User: The target is an archaeal CoA transferase, possibly a single domain of it: MPYRAFQAADGEVAIAVGSDAQWAKLVAALELTLPEDAEWSTNPSRVTDRVRVETCVAKAVAPLTRAEVEARLVGVPCAPVNRILEALDDAQAKATGARIETDGVPHVASPHRFHT

The starting binder is this nanobody: QVQLQESGGGLVQAGGSLRLSCAASGSDFIFIIMGWYRQAPGKLRELVAAITIFGRTVYADSVKGRFTISRDNAKNTVYLQMNSLKAEDTAVYYCNAKLFPGGGEYDYWGQGTQVTVSS

The predicted pose of the binder on its target:
Amino acid sequence: MPYRAFQAADGEVAIAVGSDAQWAKLVAALELTLPEDAEWSTNPSRVTDRVRVETCVAKAVAPLTRAEVEARLVGVPCAPVNRILEALDDAQAKATGARIETDGVPHVASPHRFHT
Amino acid sequence: QVQLQESGGGLVQAGGSLRLSCAASGSDFIFIIMGWYRQAPGKLRELVAAITIFGRTVYADSVKGRFTISRDNAKNTVYLQMNSLKAEDTAVYYCNAKLFPGGGEYDYWGQGTQVTVSS
Repeated sequence: MPYRAFQAADGEVAIAVGSDAQWAKLVAALELTLPEDAEWSTNPSRVTDRVRVETCVAKAVAPLTRAEVEARLVGVPCAPVNRILEALDDAQAKATGARIETDGVPHVASPHRFHT
Repeated sequence: QVQLQESGGGLVQAGGSLRLSCAASGSDFIFIIMGWYRQAPGKLRELVAAITIFGRTVYADSVKGRFTISRDNAKNTVYLQMNSLKAEDTAVYYCNAKLFPGGGEYDYWGQGTQVTVSS
């Protein structure tokens, strides 16, 4: 953790920290000012102190645009929430509409593989 | 290197149930969207269901009320519970996972698992 939406200056951005290494990247990239007693180097320690961890990240994100957050968080999954929802809606439209997209370029001898 | 591994496919009688799982390995990224697609012989691949990191879901009309997608972010795993299976659900089911680095959109695909529904 964290893996949630945070309010940026121009809308919501999703941030998903999946490892302690990604947490360290986030701390450096957002220039977090950590409380003196913060021991957040491990996921269990961040979960134990969730409210303070999320508050710290939220304060750092709030003055930034979503594009600035994305540009800083290289190597940490991050995306504007509106883009995530647009991608989901587009996937649903393909499931219910007549339009069919194929990326089934043959990548191996099998004519029906979809790997790229 | 990211790898997606599907499991839980097989042969089942019409009206039966299966639960598909897809586990990601080779990366510590939590994927922003995970989903299931299927392809029947002679047909193009189609979306079955997708789920965001926040739990927002979409389903193909043909599976609504019968299939349920879920995910476990800590395990980087997506599931598809398939109930009330029909012959038309017979297909290879593929796991998909998405990230959005640098304003782009990247997809990762599994190798697929066969689901066969007999009447």

Where does it sit?

Advisor: Every structure and outcome here comes from computing and comparing predicted complexes, with nothing measured. Numbering is sequential along each chain and follows no antibody scheme.

The binder's CDR1 loop lies across target Y3, A16, P77 and I84, with hydrogen bonds to target S19 and Q22. CDR2 covers target A5, A14 and V81 and the helical stretch bearing I84, L88 and Q92. CDR3 meets target P77, A79, R83 and A87, while the framework reaches target A91, A95 and T96.

Each candidate changes binder residues in the parent, the best design so far, and replaces it only if predicted to bind better.

User: Characterise the binding outcome of F29L with T52W.

Advisor: Predicted binding is severely impaired. In the parent, F29 in CDR1 rests against target Q22 and P77, and T52 in CDR2 against target I84 and L88. The candidate cannot be placed reliably, so its contacts are unknown and neither change can be singled out.

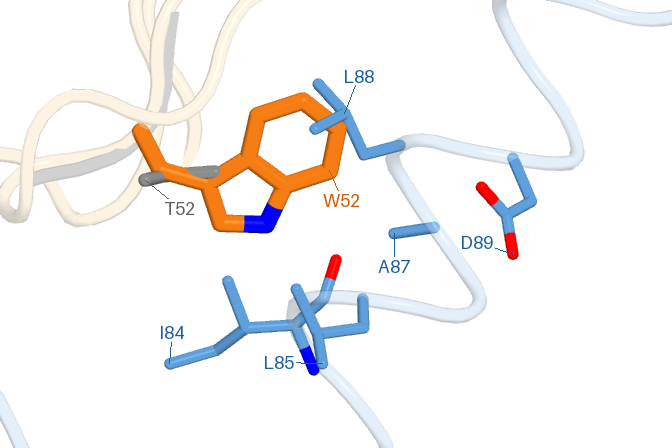
T52W, laid onto the parent's pose beside target I84 and L88, with the old side chain gray, the new one orange and target residues blue. Here and below, any dashes link polar atoms that lie close in one sampled model; some don't hold up in repeat predictions, and the text doesn't count them.

User: Does the K98I candidate show enhanced affinity over the parent?

Advisor: No, predicted affinity is greatly diminished. Binder K98 in CDR3 has no steady contact with the target, and the candidate has no dependable pose, so contacts do not explain the loss.

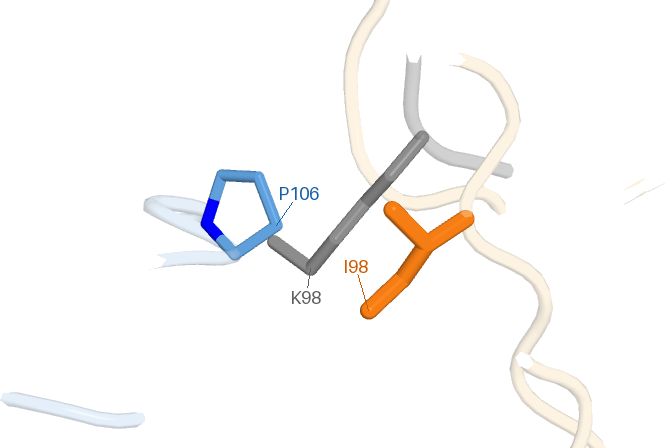
K98I, shown with target P106.

User: Do A50F, V58F and F100Y make this binder stickier?

Advisor: No, it is predicted to be far less sticky. In the parent's CDR2, A50 grazes target L88 and V58 lies against target L88 and Q92. F100 in CDR3 meets target A79, R83 and A87. All three changes add bulk, so crowding is plausible, but there is no trustworthy pose to confirm it.

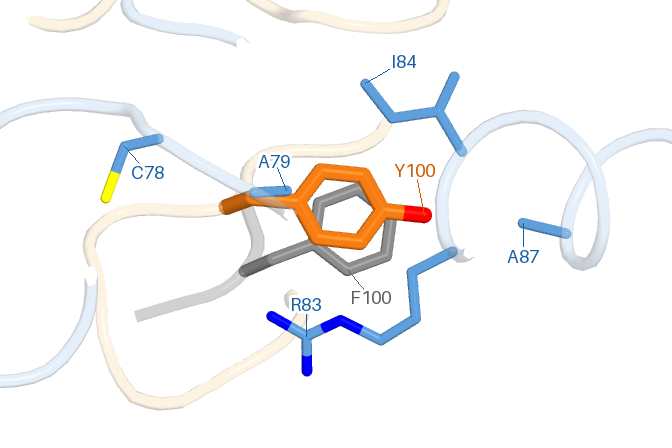
F100Y, shown with target A79, R83, I84 and A87.

User: Is I32F a neutral change as far as binding goes?

Advisor: No, it is predicted to be beneficial, and this candidate becomes the parent. I32 in CDR1 touches only target I84. Phenylalanine keeps that contact and reaches target A14, A16, P77, C78 and A79, while binder I33 gains target A87 and L88. The ring probably fills a nonpolar hollow among these mostly small side chains.

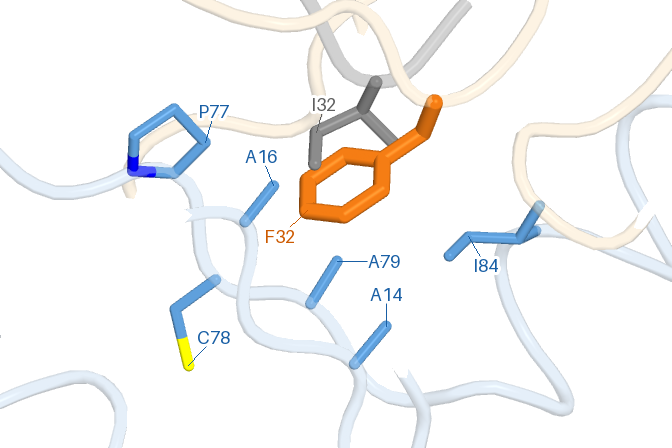
I32F, shown with target A14, A16, P77, C78, A79 and I84.

User: Up, down, or flat: how does V58K affect binding?

Advisor: Sharply down, in the prediction. The parent's V58 sits against target L88 and Q92. Lysine replaces a compact nonpolar group with a long, charged one, but without a reliable pose the cause of the loss stays open.

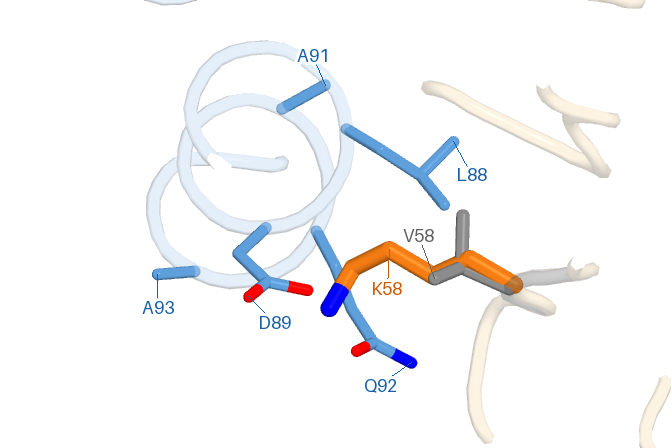
V58K, laid onto the parent's pose near target L88, D89 and Q92.

User: Would you keep or drop the candidate with D28M, F54S and Y106R?

Advisor: Drop it; predicted binding suffers badly. In the parent, D28 in CDR1 hydrogen-bonds to target S19 and Q22, F54 in CDR2 covers target R4, A5, A14 and V81, and Y106 in CDR3 makes no lasting contact. No credible pose emerges. Losing the carboxylate or the F54 ring could matter, but the effects cannot be separated.

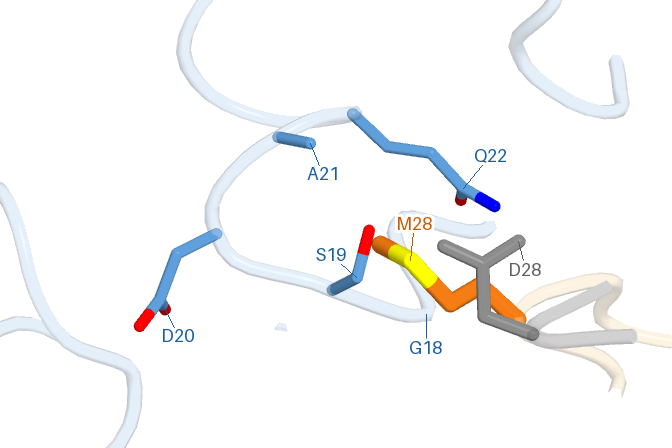
D28M, laid onto the parent's pose near target S19 and Q22.

User: How would you characterise binding with L99R?

Advisor: Heavily impaired, as modelled. L99 in CDR3 leans on target P77. A charged arginine may suit that nonpolar ring less well than leucine does, though the candidate's placement is too uncertain to tell.

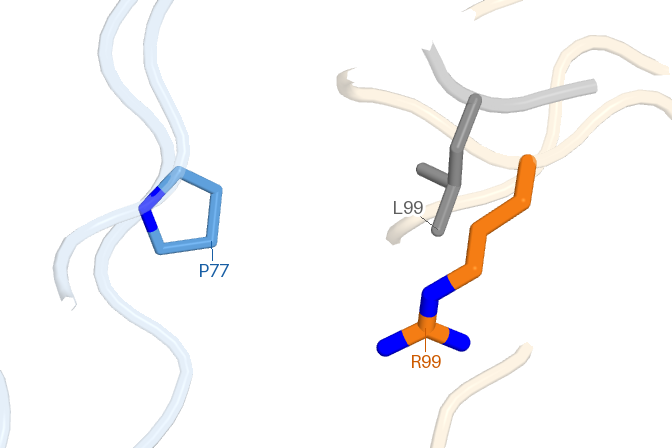
L99R, shown with target P77.

User: Does F32G enhance affinity over the parent?

Advisor: No, computed affinity is much diminished. Glycine gives up the ring's contacts in the hollow and only brushes target I84. The binder shifts: its D28 loses the hydrogen bond to target S19, and its I30 trades target G18 for P77. This suggests that the side chain at 32 helps seat the rest of CDR1.

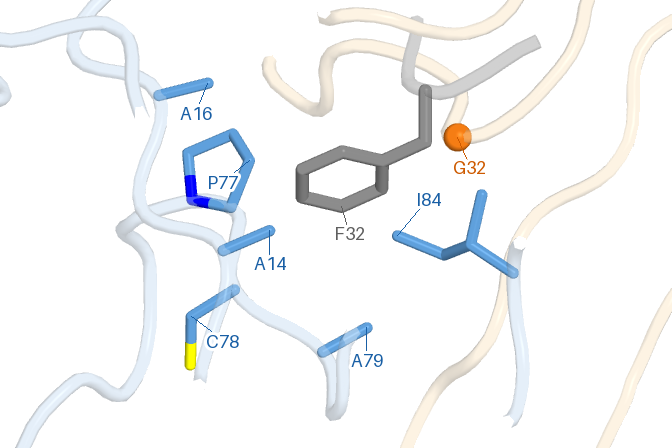
F32G, shown with target A14, A16, P77 and I84.

User: Is the binder stickier with F29D and G102N?

Advisor: Yes, it is predicted to be stickier, and both changes pass into the parent. Like F29, D29 touches target P77, but it adds a hydrogen bond to target Q22, whose amide is a natural partner for a carboxylate. The pose shifts, and binder D28 loses its backbone bond to that glutamine. In CDR3, N102 grazes target E70, where glycine had no steady contact. The new bond may explain the gain, but neither change is tested alone.

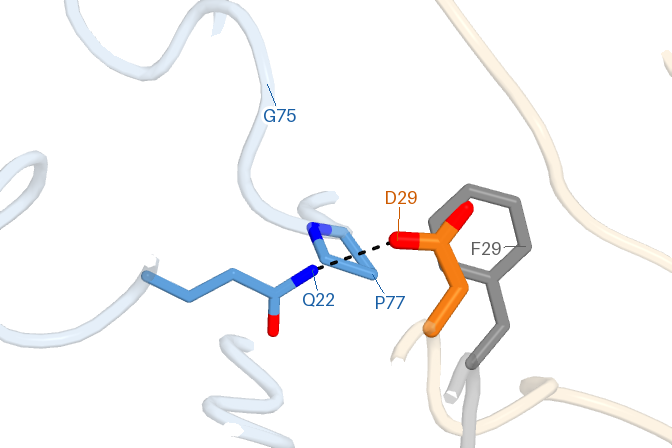
F29D, shown with target Q22, G75 and P77.

User: Are R56I, V58K and K98I neutral together?

Advisor: Yes, about neutral in the prediction, so the parent stays. In CDR2, I56 retains contact with target L88 but loses arginine's salt bridge to target D89. K58 also stays on target L88, exchanging contact with target Q92 for a hydrogen bond to the D89 backbone. I98 just reaches target K94. The pose shifts, bringing framework Y37 onto target A91 and A95.

Gains and losses may cancel. V58K and K98I each fare very poorly alone in earlier parents, so their effects appear to depend on the surrounding sequence.

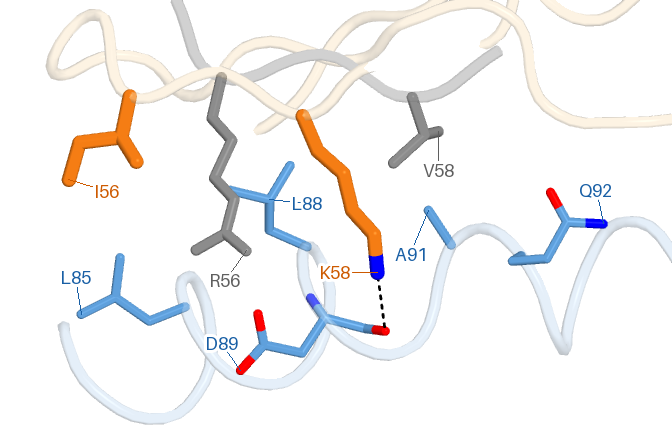
R56I and V58K, shown with target L88, D89 and Q92.

User: Does binding go up, go down or stay flat with D29T and F32H?

Advisor: Predicted binding goes far down. T29 loses the hydrogen bond to target Q22 and only skims target P77. In a shifted pose, H32 holds target P77, C78, A79 and I84 but loses A14 and A16. The missing bond and a more polar ring in the hollow could both contribute.

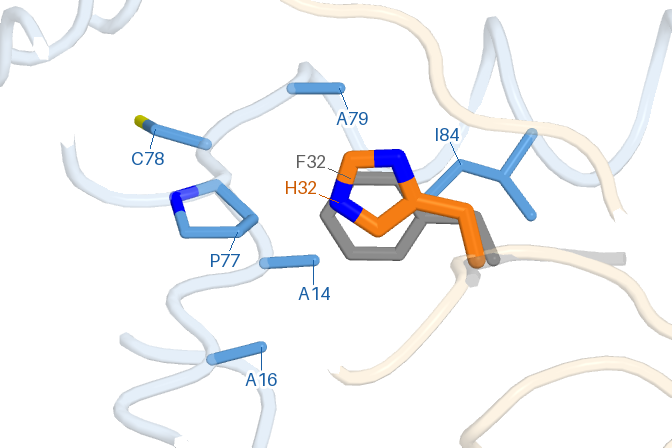
F32H, shown with target A14, A16, C78 and I84.

User: Keep or drop I30W with F32V and F100L?

Advisor: Drop it; binding is expected to suffer greatly. In CDR1, W30 retains target Y3 and A16 and swaps target G18 for I15 and P77, while V32 keeps only target I84. L100 retains I84 too, trading target A79 and A87 for R83. The binder moves and loses its hydrogen bonds to target S19 and Q22. Redistributing bulk may unseat CDR1, though no single change can be blamed.

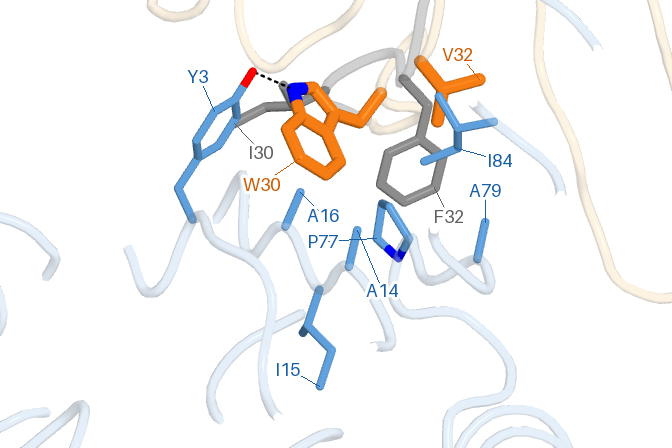
I30W and F32V, shown with target Y3, I15, A16, P77 and I84.

User: Characterise the binding outcome of F32L.

Advisor: Predicted binding is essentially unchanged, and the parent keeps F32. Leucine holds target C78 and I84 while giving up target A14, A16, P77 and A79. An aromatic ring therefore seems dispensable if the side chain is nonpolar and suitably shaped. The contacts alone do not explain why losing so much packing costs so little.

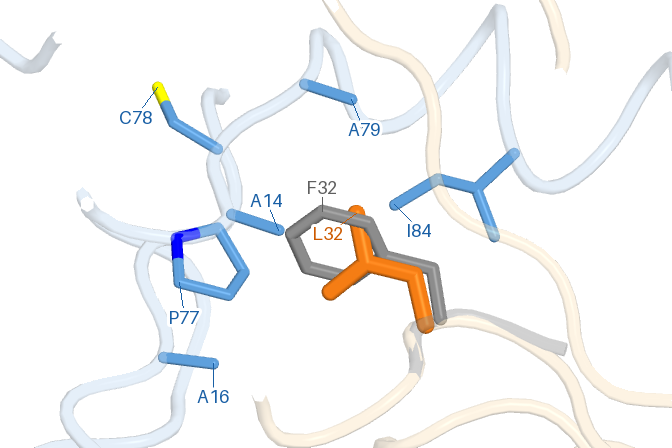
F32L, shown with target A14, A16, C78 and I84.

User: Does the candidate with F54E and L99F show enhanced affinity?

Advisor: No, modelled affinity is diminished. E54 still meets target R4 and A5 and hydrogen-bonds to the A5 backbone, but leaves target A14 and V81. F99 loses leucine's contact with target P77, and as the pose shifts binder T52 comes off target I84. New contacts, including binder I53 with target Y3 and A16, apparently fail to repay the lost packing. Either change could be responsible.

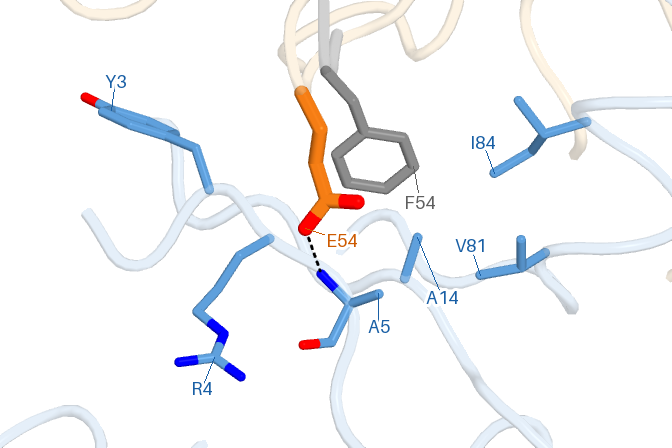
F54E, shown with target R4, A5, A14 and V81.

User: Do V58K, K98I and P101L make the binder stickier?

Advisor: Yes, stickier by prediction, and all three enter the parent. In CDR3, P101 has no steady contact, whereas L101 lies along target G75, V76 and P77. K58 keeps target L88 and trades Q92 for a bond to the target's D89 backbone, and I98 brushes target K94.

In the shifted pose, binder F100 forms a backbone-to-backbone hydrogen bond with target C78 and binder Y37 engages target A91 and A95, although binder D28 loses its bond to target S19. The earlier neutral combination also has K58 and I98, which points to leucine's packing as the gain. That candidate carries R56I as well, however, so P101L is not isolated.

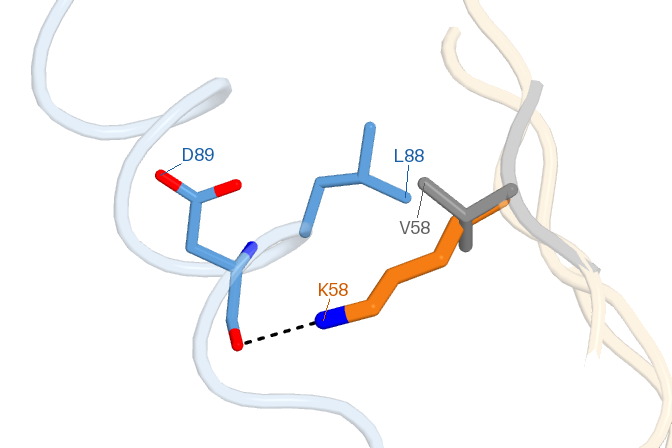
V58K near target L88 and D89, with the old binder laid onto the new pose.

User: Is the combination of D29T, L99Y and N102Y neutral?

Advisor: No, it is predicted to be highly detrimental. T29 loses the hydrogen bond to target Q22, and Y99 loses target P77. The parent's N102 now bonds to the backbone of target G75, and tyrosine replaces this with packing against target E70, A71 and V74. The pose shifts, taking binder I30 off target A16. Together these losses probably outweigh the new packing.

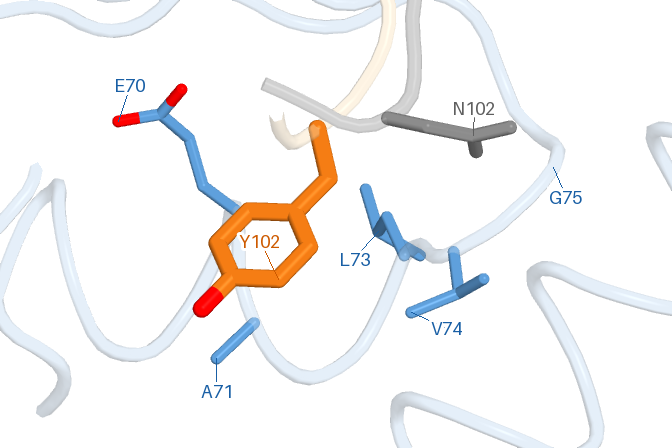
N102Y, shown with target E70, A71, V74 and G75.

User: Up, down, or flat for I30M, F32L and T52W?

Advisor: Down, as computed, so the parent stands. M30 touches target Y3, A16 and G18 just as isoleucine does, while L32 retains only target I84. W52 also keeps target I84 but trades L88 for V81 and L85. F32L alone is tolerated in an earlier parent, which casts suspicion on the other changes or the combination without settling it.

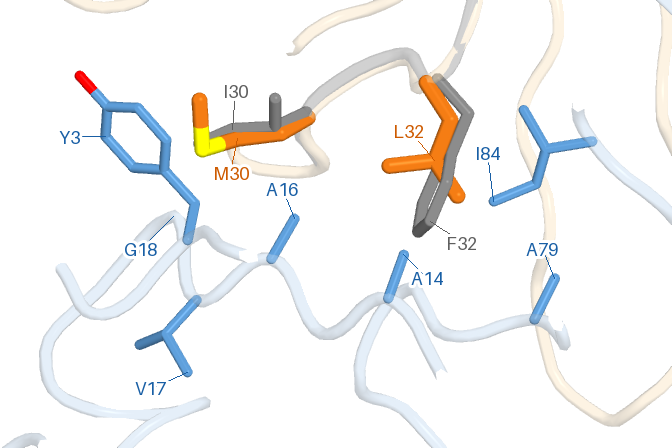
F32L and I30M, shown with target Y3, A16, G18 and I84.

User: Which design comes out best overall?

Advisor: The one carrying F29D, I32F, V58K, K98I, P101L and G102N. It is predicted to bind far better than the starting nanobody, with a confidently modelled interface.

Its sequence is: QVQLQESGGGLVQAGGSLRLSCAASGSDDIFFIMGWYRQAPGKLRELVAAITIFGRTKYADSVKGRFTISRDNAKNTVYLQMNSLKAEDTAVYYCNAILFLNGGEYDYWGQGTQVTVSS

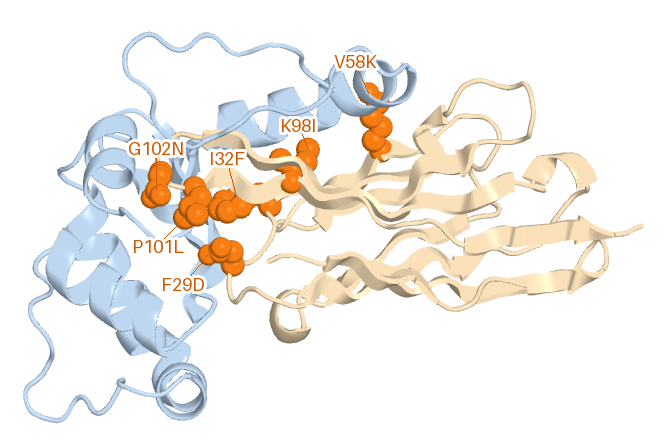
The whole final complex, with the target pale blue, the binder pale orange and side chains that differ from the start as orange spheres.

User: What does this target want from a binder?

Advisor: The predictions favor a nonpolar core edged by hydrogen bonds. The clearest evidence is at binder position 32, facing the hollow beside target C78 and I84: phenylalanine beats isoleucine, leucine can roughly match phenylalanine, and glycine does far worse. Around it, the favored design keeps I30 against target Y3 and A16, F54 against target A14 and V81, and F100 against target A79 and I84. Binder I33 and the compact T52 cover target I84 and L88, while leucines at 99 and 101 cover the target loop around P77.

At the edges, the predictions favor binder D29 bonding to target Q22, N102 to the backbone of target G75, and K58 to the backbone of target D89. These preferences come from grouped changes and are less certain, and K58 and I98 fare well only in candidates that carry both.

The predictions argue against emptying position 32 or putting arginine at 99. More tentatively, they disfavor aromatics at 99, tryptophan at 52, threonine at 29 and polar side chains at 32 or 54.